Q: The target is the anti-sigma factor antagonist from Leptospira: MLIRSEIRENHIVLTVLEDILMDNSRDFHSEFEESMKTGNPEIISFFLGKVKFIDSSGIGIIIKVRNQVREKNGIVNIFGLNKSLNSVFRLSGLDKIVNLYTSEEFLSKYPIFQEFVDQNSK

The starting antibody Fv, with heavy (HC) and light (LC) chains each numbered sequentially, is: VH: EVQLVQSGAEVKKPGASVKVSCKASGYTNGFYSDHWVRQAPGQGLEWIGGISLVLDLTYYRRKFQGRVTMTADTSTSTVYMELSSLRSEDTAVYYCARVVTPEDSDSTQTTYWGQGTLVTVSS VL: DVQVTQSPSSLSASVGDRVTITCRSSQSSSDSGIQSYVSWYLHKPGKAPQLLIYDDSDRASGVPDRFSGSGSGTDFTLTISSLQPEDFATYYCLQEYGYSYTFGQGTKVEIK

Co-folded model of the target and the binder:
């Protein structure tokens, strides 16, 4: 299992449980699509607080899922990146096509997830 | 180790265009973006723009929008900057730079620089 | 675009002195909500620039620990705790703000 989901109202938080690499990117995409079958979320937020590494295939799959969400006029957020991964996202240009937040910024915008952030923030 | 090798010096007339190349040799381990920076005689450094090859995104300093185009040829590991409608104040040394973050979370950022390309704009 | 001002424009100091250079942005992060990051570069005539500090306070590979960066919001500082003869150079801050990068005008550090 690569993705754990929590839904509140029209907002789904997808906790990514492993690094996003070439050898699991197809499975990651399949689990993302399965997560989208329940409810009808308009806001999709990926929590990457447990992710240490992402390669070019992982960046590619994030772009793919972002495009799928945008086709349905959804919003894509990513939060909980460590400092090094934040730099990876900025250098790759992902910060220009998805919303990047610290966990604190995410909570400021979406306080309904206070308990989630408290339990998963470290 | 990555080396960035730029094309040679150029002399241009006002109103012309110049295209400077920057070829990367060696393997870049990690994520990176490529940037162009210039220094006019007696002046400080000035950022012109950058390119992310992964997303095929370019981003330019506002004062250069409409006059600058950055492109890449991944088959030759070469990035290009083209500056059009040249003026005398565009006379400068133009540098390419590659900012690299390794894939793992504990590695430090590194920047590689080309040797510089003198572009002279004179009538 | 963001305006970035360094202070001072130049300074003279002796070996062993503590040197402080400031970098101020025209754009406040608290007013915009856009995250910004500052890098510091050293530049000597005839050489390519050298990265010293990135992401406000992180030292680049191989940079001595006498160089430190700090600051937040609109105000950032490069500190050289004990100036060495090889530190004679011009120093630039570079602010990353959204999709744009802006150099300060530079600070020339001269050894007395």

A: All structures and outcomes here are computed predictions, with no binding measurements behind them.

Q: HC S105 only grazes target K52, F53, N82 and S84. How would HC S105D change engagement?

A: Predicted engagement is about the same, so the starting design stays. The aspartate finds no steady partner, which may explain why its charge adds nothing.

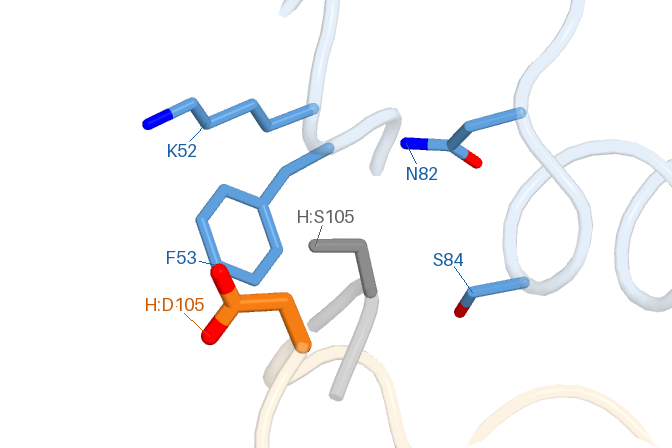
HC S105D, with the old side chain gray, the new one orange, and target K52, F53, N82 and S84 blue. Throughout, dashed lines are the polar contacts of just the one model drawn; the description keeps to bonds found in a majority of the models.

Q: LC E96 rests against target R90 and forms a salt bridge with it, near the like-charged target D95. What does LC E96D do to the interaction?

A: It loosens the modelled interaction and is dropped. The binder cannot be placed reliably, so its new contacts are unknown. Possibly the shorter acid reaches R90 less well.

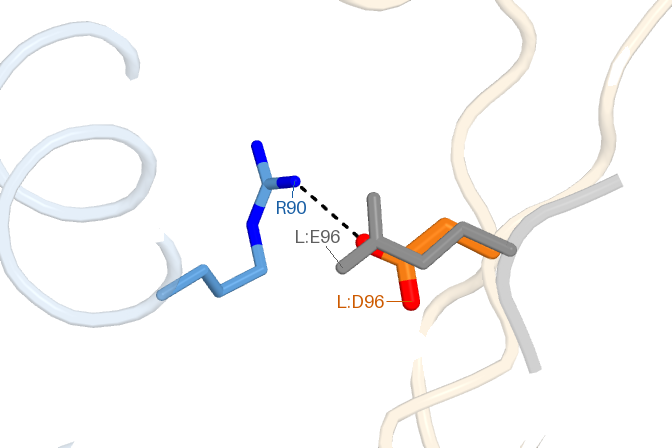
LC E96D with target R90.

Q: HC T101 lies against target S87 and V88, and LC Y99 against target K96. Is HC T101K + LC Y99S deleterious to binding?

A: No, it is predicted to be highly advantageous and becomes the best design so far. The lysine keeps both contacts and reaches target S84 with packing and a hydrogen bond, while the serine still meets K96. Longer reach at one site and less bulk at the other may both help, but their effects cannot be separated.

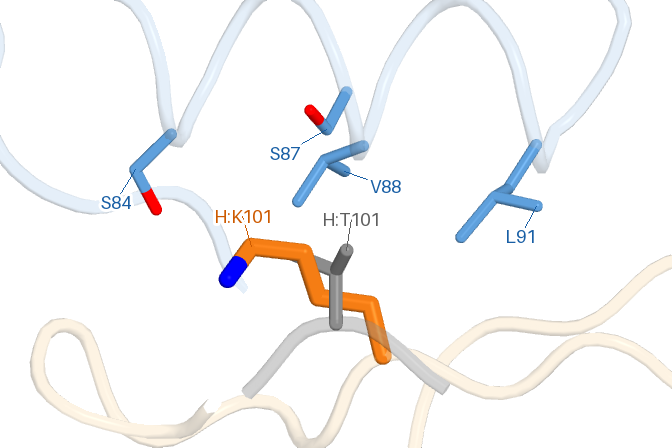
HC T101K with target S84, S87, V88 and L91.

Q: On that design, LC S57 just brushes target K83. How would LC S57D change engagement?

A: It strengthens predicted engagement and is carried forward. The aspartate forms a salt bridge with K83, probably turning a marginal contact into a useful charge pair.

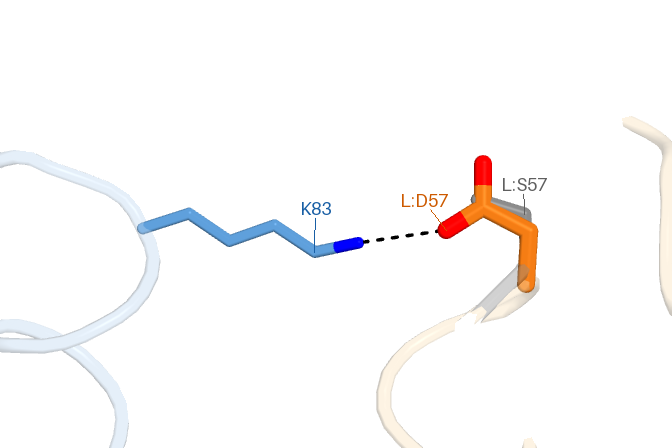
LC S57D with target K83.

Q: LC Y37 hydrogen-bonds to target N86 and leans on target R90. What does LC Y37E do to the interaction?

A: It greatly loosens the computed interaction, so tyrosine stays. The glutamate contacts R90 and makes a salt bridge with it, while LC Q35 takes over bonding to N86. Another charge pair apparently cannot replace the aromatic ring and its hydroxyl.

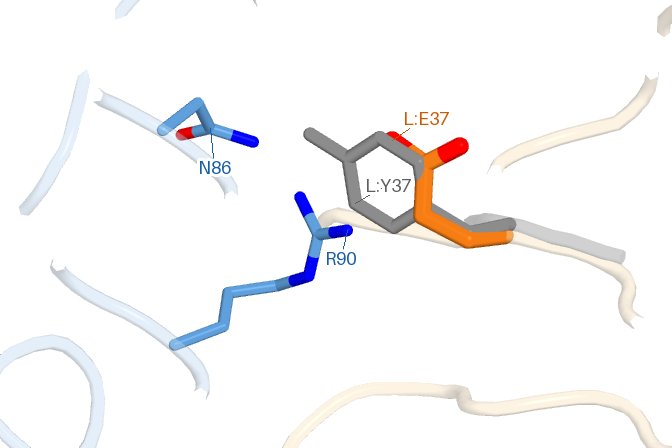
LC Y37E with target N86 and R90.

Q: HC E103 hydrogen-bonds to the backbone and side chain of target S56. Is HC E103F deleterious to binding?

A: Yes, it is predicted to be deleterious and is set aside. Phenylalanine cannot make those bonds and only skims target F53, which likely offers too little in return.

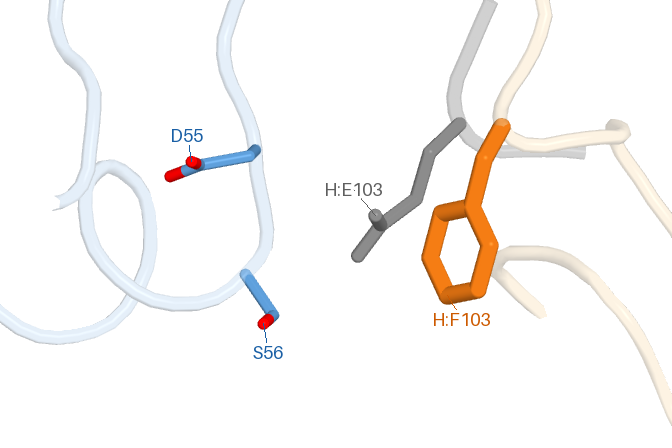
HC E103F with target D55 and S56.

Q: HC F31 nestles against target D55, S56, I59 and V88. How would HC F31R change engagement?

A: It sharply weakens modelled engagement, so phenylalanine stays. Arginine makes only glancing contact with target D55, S56, I59, L91 and S92. This partly hydrophobic patch seems to suit a ring better than a flexible, charged chain, despite the nearby acid.

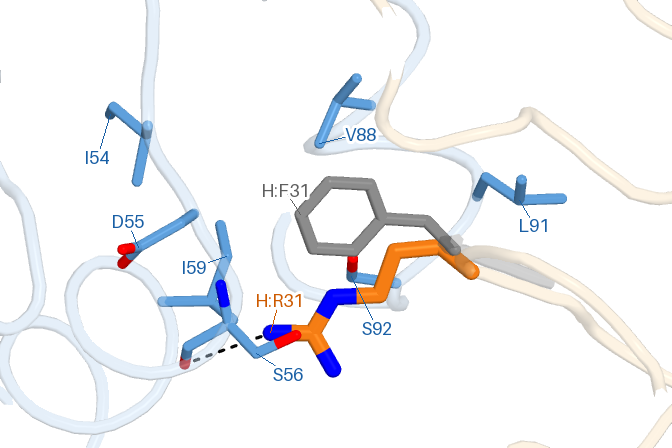
HC F31R with target I54, D55, S56, I59, V88, L91 and S92.

Q: HC S107 has no stable contact with the target. What does HC S107N do to the interaction?

A: Nothing notable; the predicted interaction holds, and the candidate is not adopted. Asparagine gains a hydrogen bond to target S84, perhaps worth little more than the bonds to water it would replace.

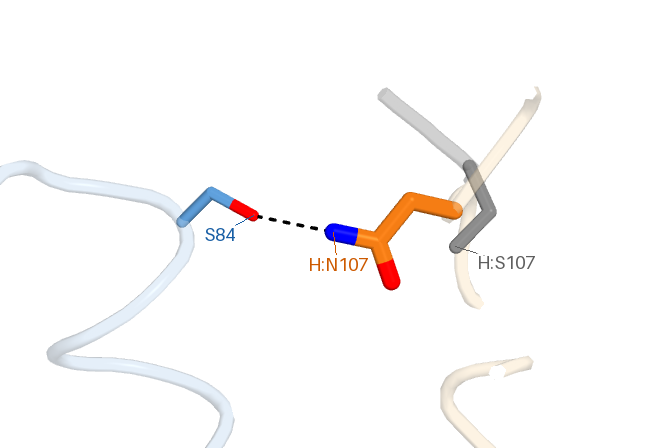
HC S107N with target S84.

Q: Is HC E103S, which replaces the glutamate bonded to target S56, deleterious to binding?

A: Yes, binding is expected to suffer, and glutamate remains. Serine has no lasting target contact. Since both a large ring and a small polar group fall short, the position probably needs reach and polarity together.

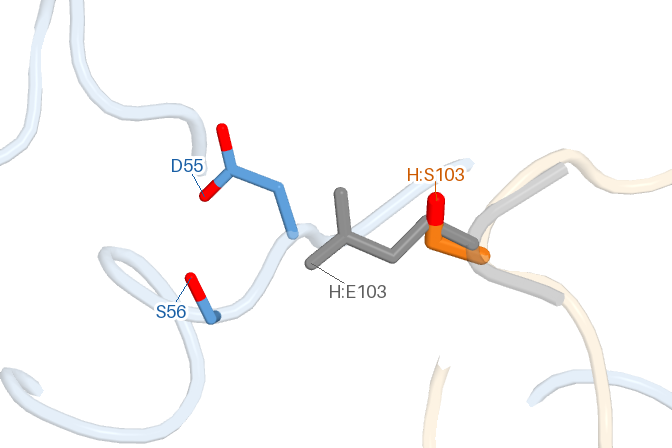
HC E103S with target D55 and S56.

Q: HC D104 grazes target F53. LC D55 forms a salt bridge with target R90 and bonds through its backbone to target K83. How would HC D104W + LC D55Y change engagement?

A: Predicted engagement is much weaker, and neither substitution is kept. The tryptophan settles against target D55. The tyrosine keeps the backbone bond and lies against K83, but the R90 bridge is gone. That loss is a plausible cause, though the tryptophan may contribute.

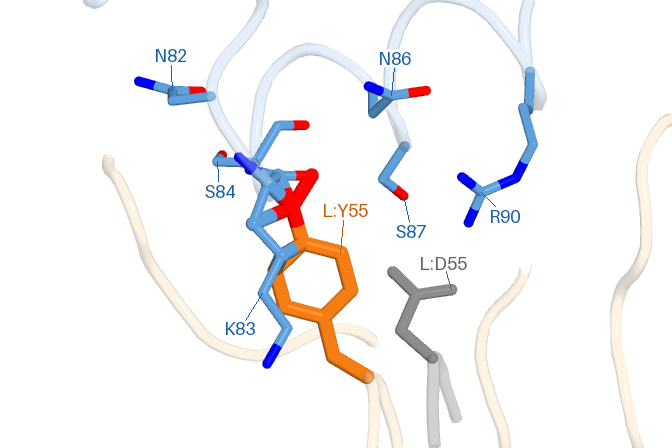
LC D55Y with target N82, K83, S84, N86, S87 and R90.

Q: LC S99 sits against target K96. What does LC S99F do to the interaction?

A: It loosens the computed interaction, so serine stays. Phenylalanine also sits against K96, and the contacts do not explain the difference.

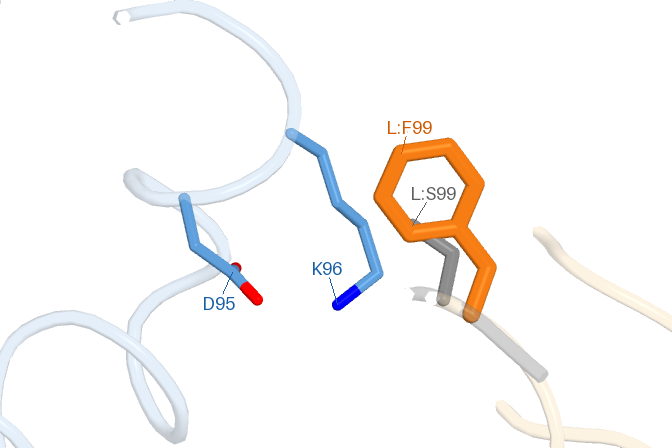
LC S99F with target D95 and K96.

Q: Is LC D55R, which replaces the acid paired with target R90, deleterious to binding?

A: Yes, severely so in the prediction, and aspartate is retained. The arginine touches target K83 and N86 and bonds to the K83 backbone, but puts positive charge beside R90. Trading attraction for repulsion likely outweighs those contacts.

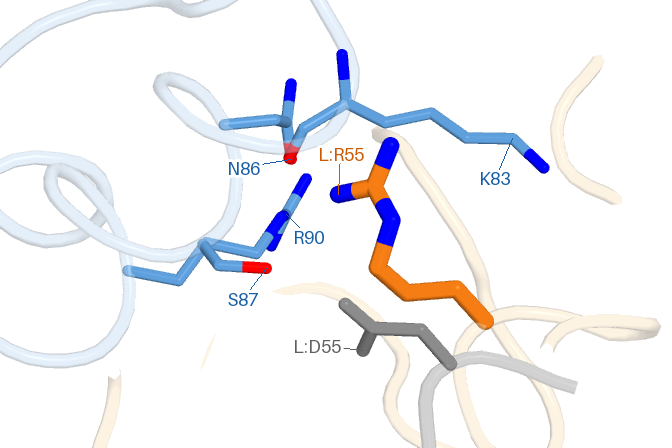
LC D55R with target K83, N86, S87 and R90.

Q: HC S33 lightly touches target L91, while HC K101 bonds to target S84 and contacts target V88. How would HC S33A + HC K101L change engagement?

A: The pair weakens modelled engagement and is dropped. Alanine still only brushes L91. Leucine fits against target S87, V88 and L91 but gives up the S84 bond, a possible cause that this candidate does not isolate.

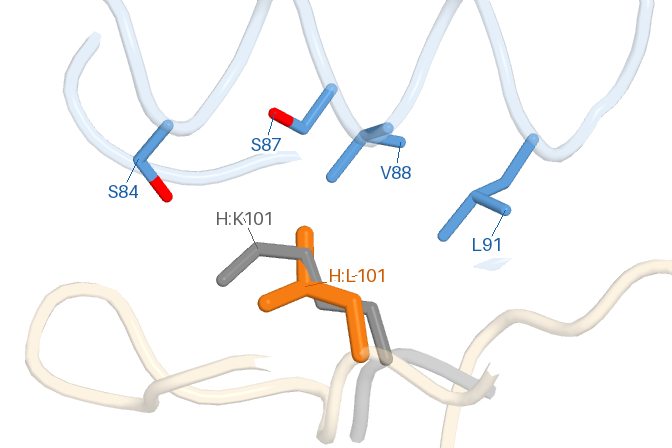
HC K101L with target S84, S87, V88 and L91.

Q: HC D104 has only its faint contact with target F53. What does HC D104G do to the interaction?

A: It tightens the predicted interaction, giving a new best design so far. Glycine also just grazes F53. LC Q35 switches its hydrogen bond from target E105 to target N86, but that also happens in candidates that do not improve. The contacts leave the gain unexplained; greater loop freedom or removal of an unpaired charge might help.

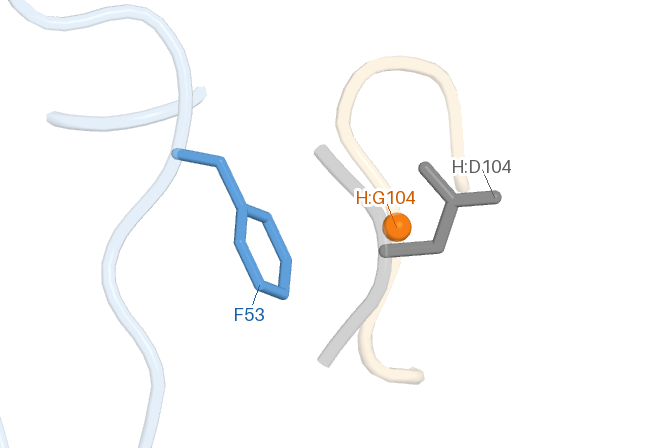
HC D104G with target F53.

Q: HC L57 rests on target K96. Is HC L57Q deleterious to binding?

A: Yes, it is computed to be deleterious, so leucine stays. Glutamine only skirts target K96 and I97. A nonpolar side chain probably fits better along the lysine's hydrocarbon stem.

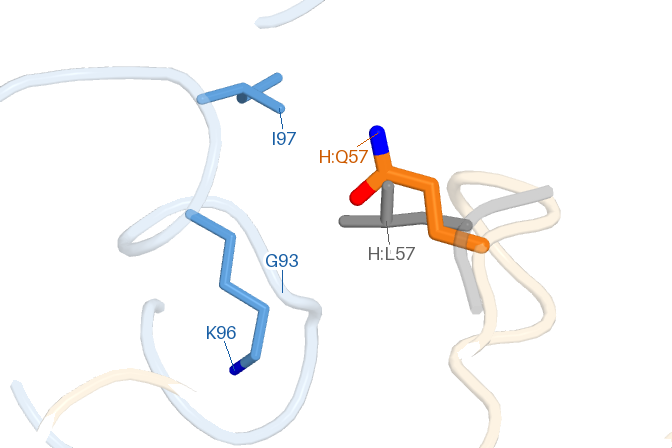
HC L57Q with target G93, K96 and I97.

Q: HC S52 bonds to the backbone of target S92. HC K101 bonds to target S84 and now contacts target V88 and L91. How would HC S52N + HC K101L change engagement?

A: It weakens predicted engagement and is not kept. Asparagine bonds to the backbones of both L91 and S92, while leucine retains V88 and L91 but loses S84. Both candidates containing HC K101L fare worse, suggesting that the lysine matters, though neither tests it alone.

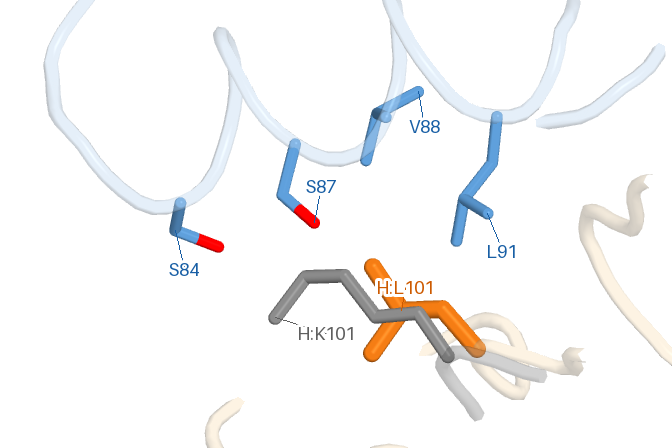
HC K101L with target S84, S87, V88 and L91.

Q: Which design is best overall?

A: The one carrying HC T101K + HC D104G + LC S57D + LC Y99S. It ranks far above the start, with a confidently predicted interface: VH: EVQLVQSGAEVKKPGASVKVSCKASGYTNGFYSDHWVRQAPGQGLEWIGGISLVLDLTYYRRKFQGRVTMTADTSTSTVYMELSSLRSEDTAVYYCARVVKPEGSDSTQTTYWGQGTLVTVSS VL: DVQVTQSPSSLSASVGDRVTITCRSSQSSSDSGIQSYVSWYLHKPGKAPQLLIYDDDDRASGVPDRFSGSGSGTDFTLTISSLQPEDFATYYCLQEYGSSYTFGQGTKVEIK

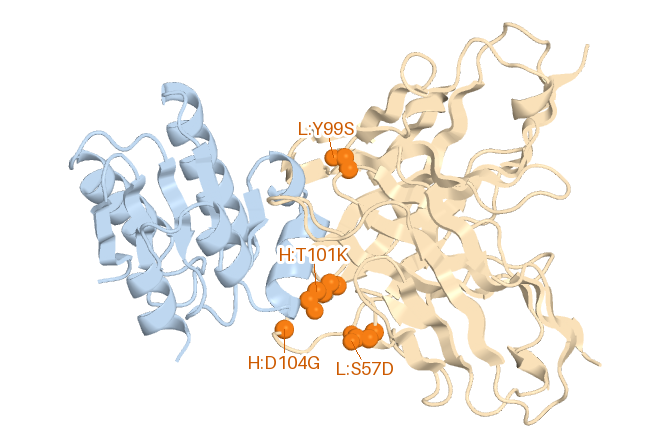
The whole final complex, with the target pale blue, the binder pale orange, and side chains that differ from the start as orange spheres.

Q: What does this target want from a binder?

A: The predictions favor acids facing target K83 and R90: aspartate at LC 55 and LC 57, and the longer glutamate at LC 96. They also favor tyrosine at LC 37 against target N86 and R90, phenylalanine at HC 31 against target I59 and V88, and leucine at HC 57 along target K96.

In the third heavy-chain loop, they prefer glutamate at HC 103, glycine at HC 104 and, less certainly, lysine at HC 101 reaching target S84. At LC 99, small serine does better than phenylalanine.

They argue against positive charge beside target R90, swapping the rings at HC 31 or LC 37 for charged groups, and assuming that an extra hydrogen bond or salt bridge will always help.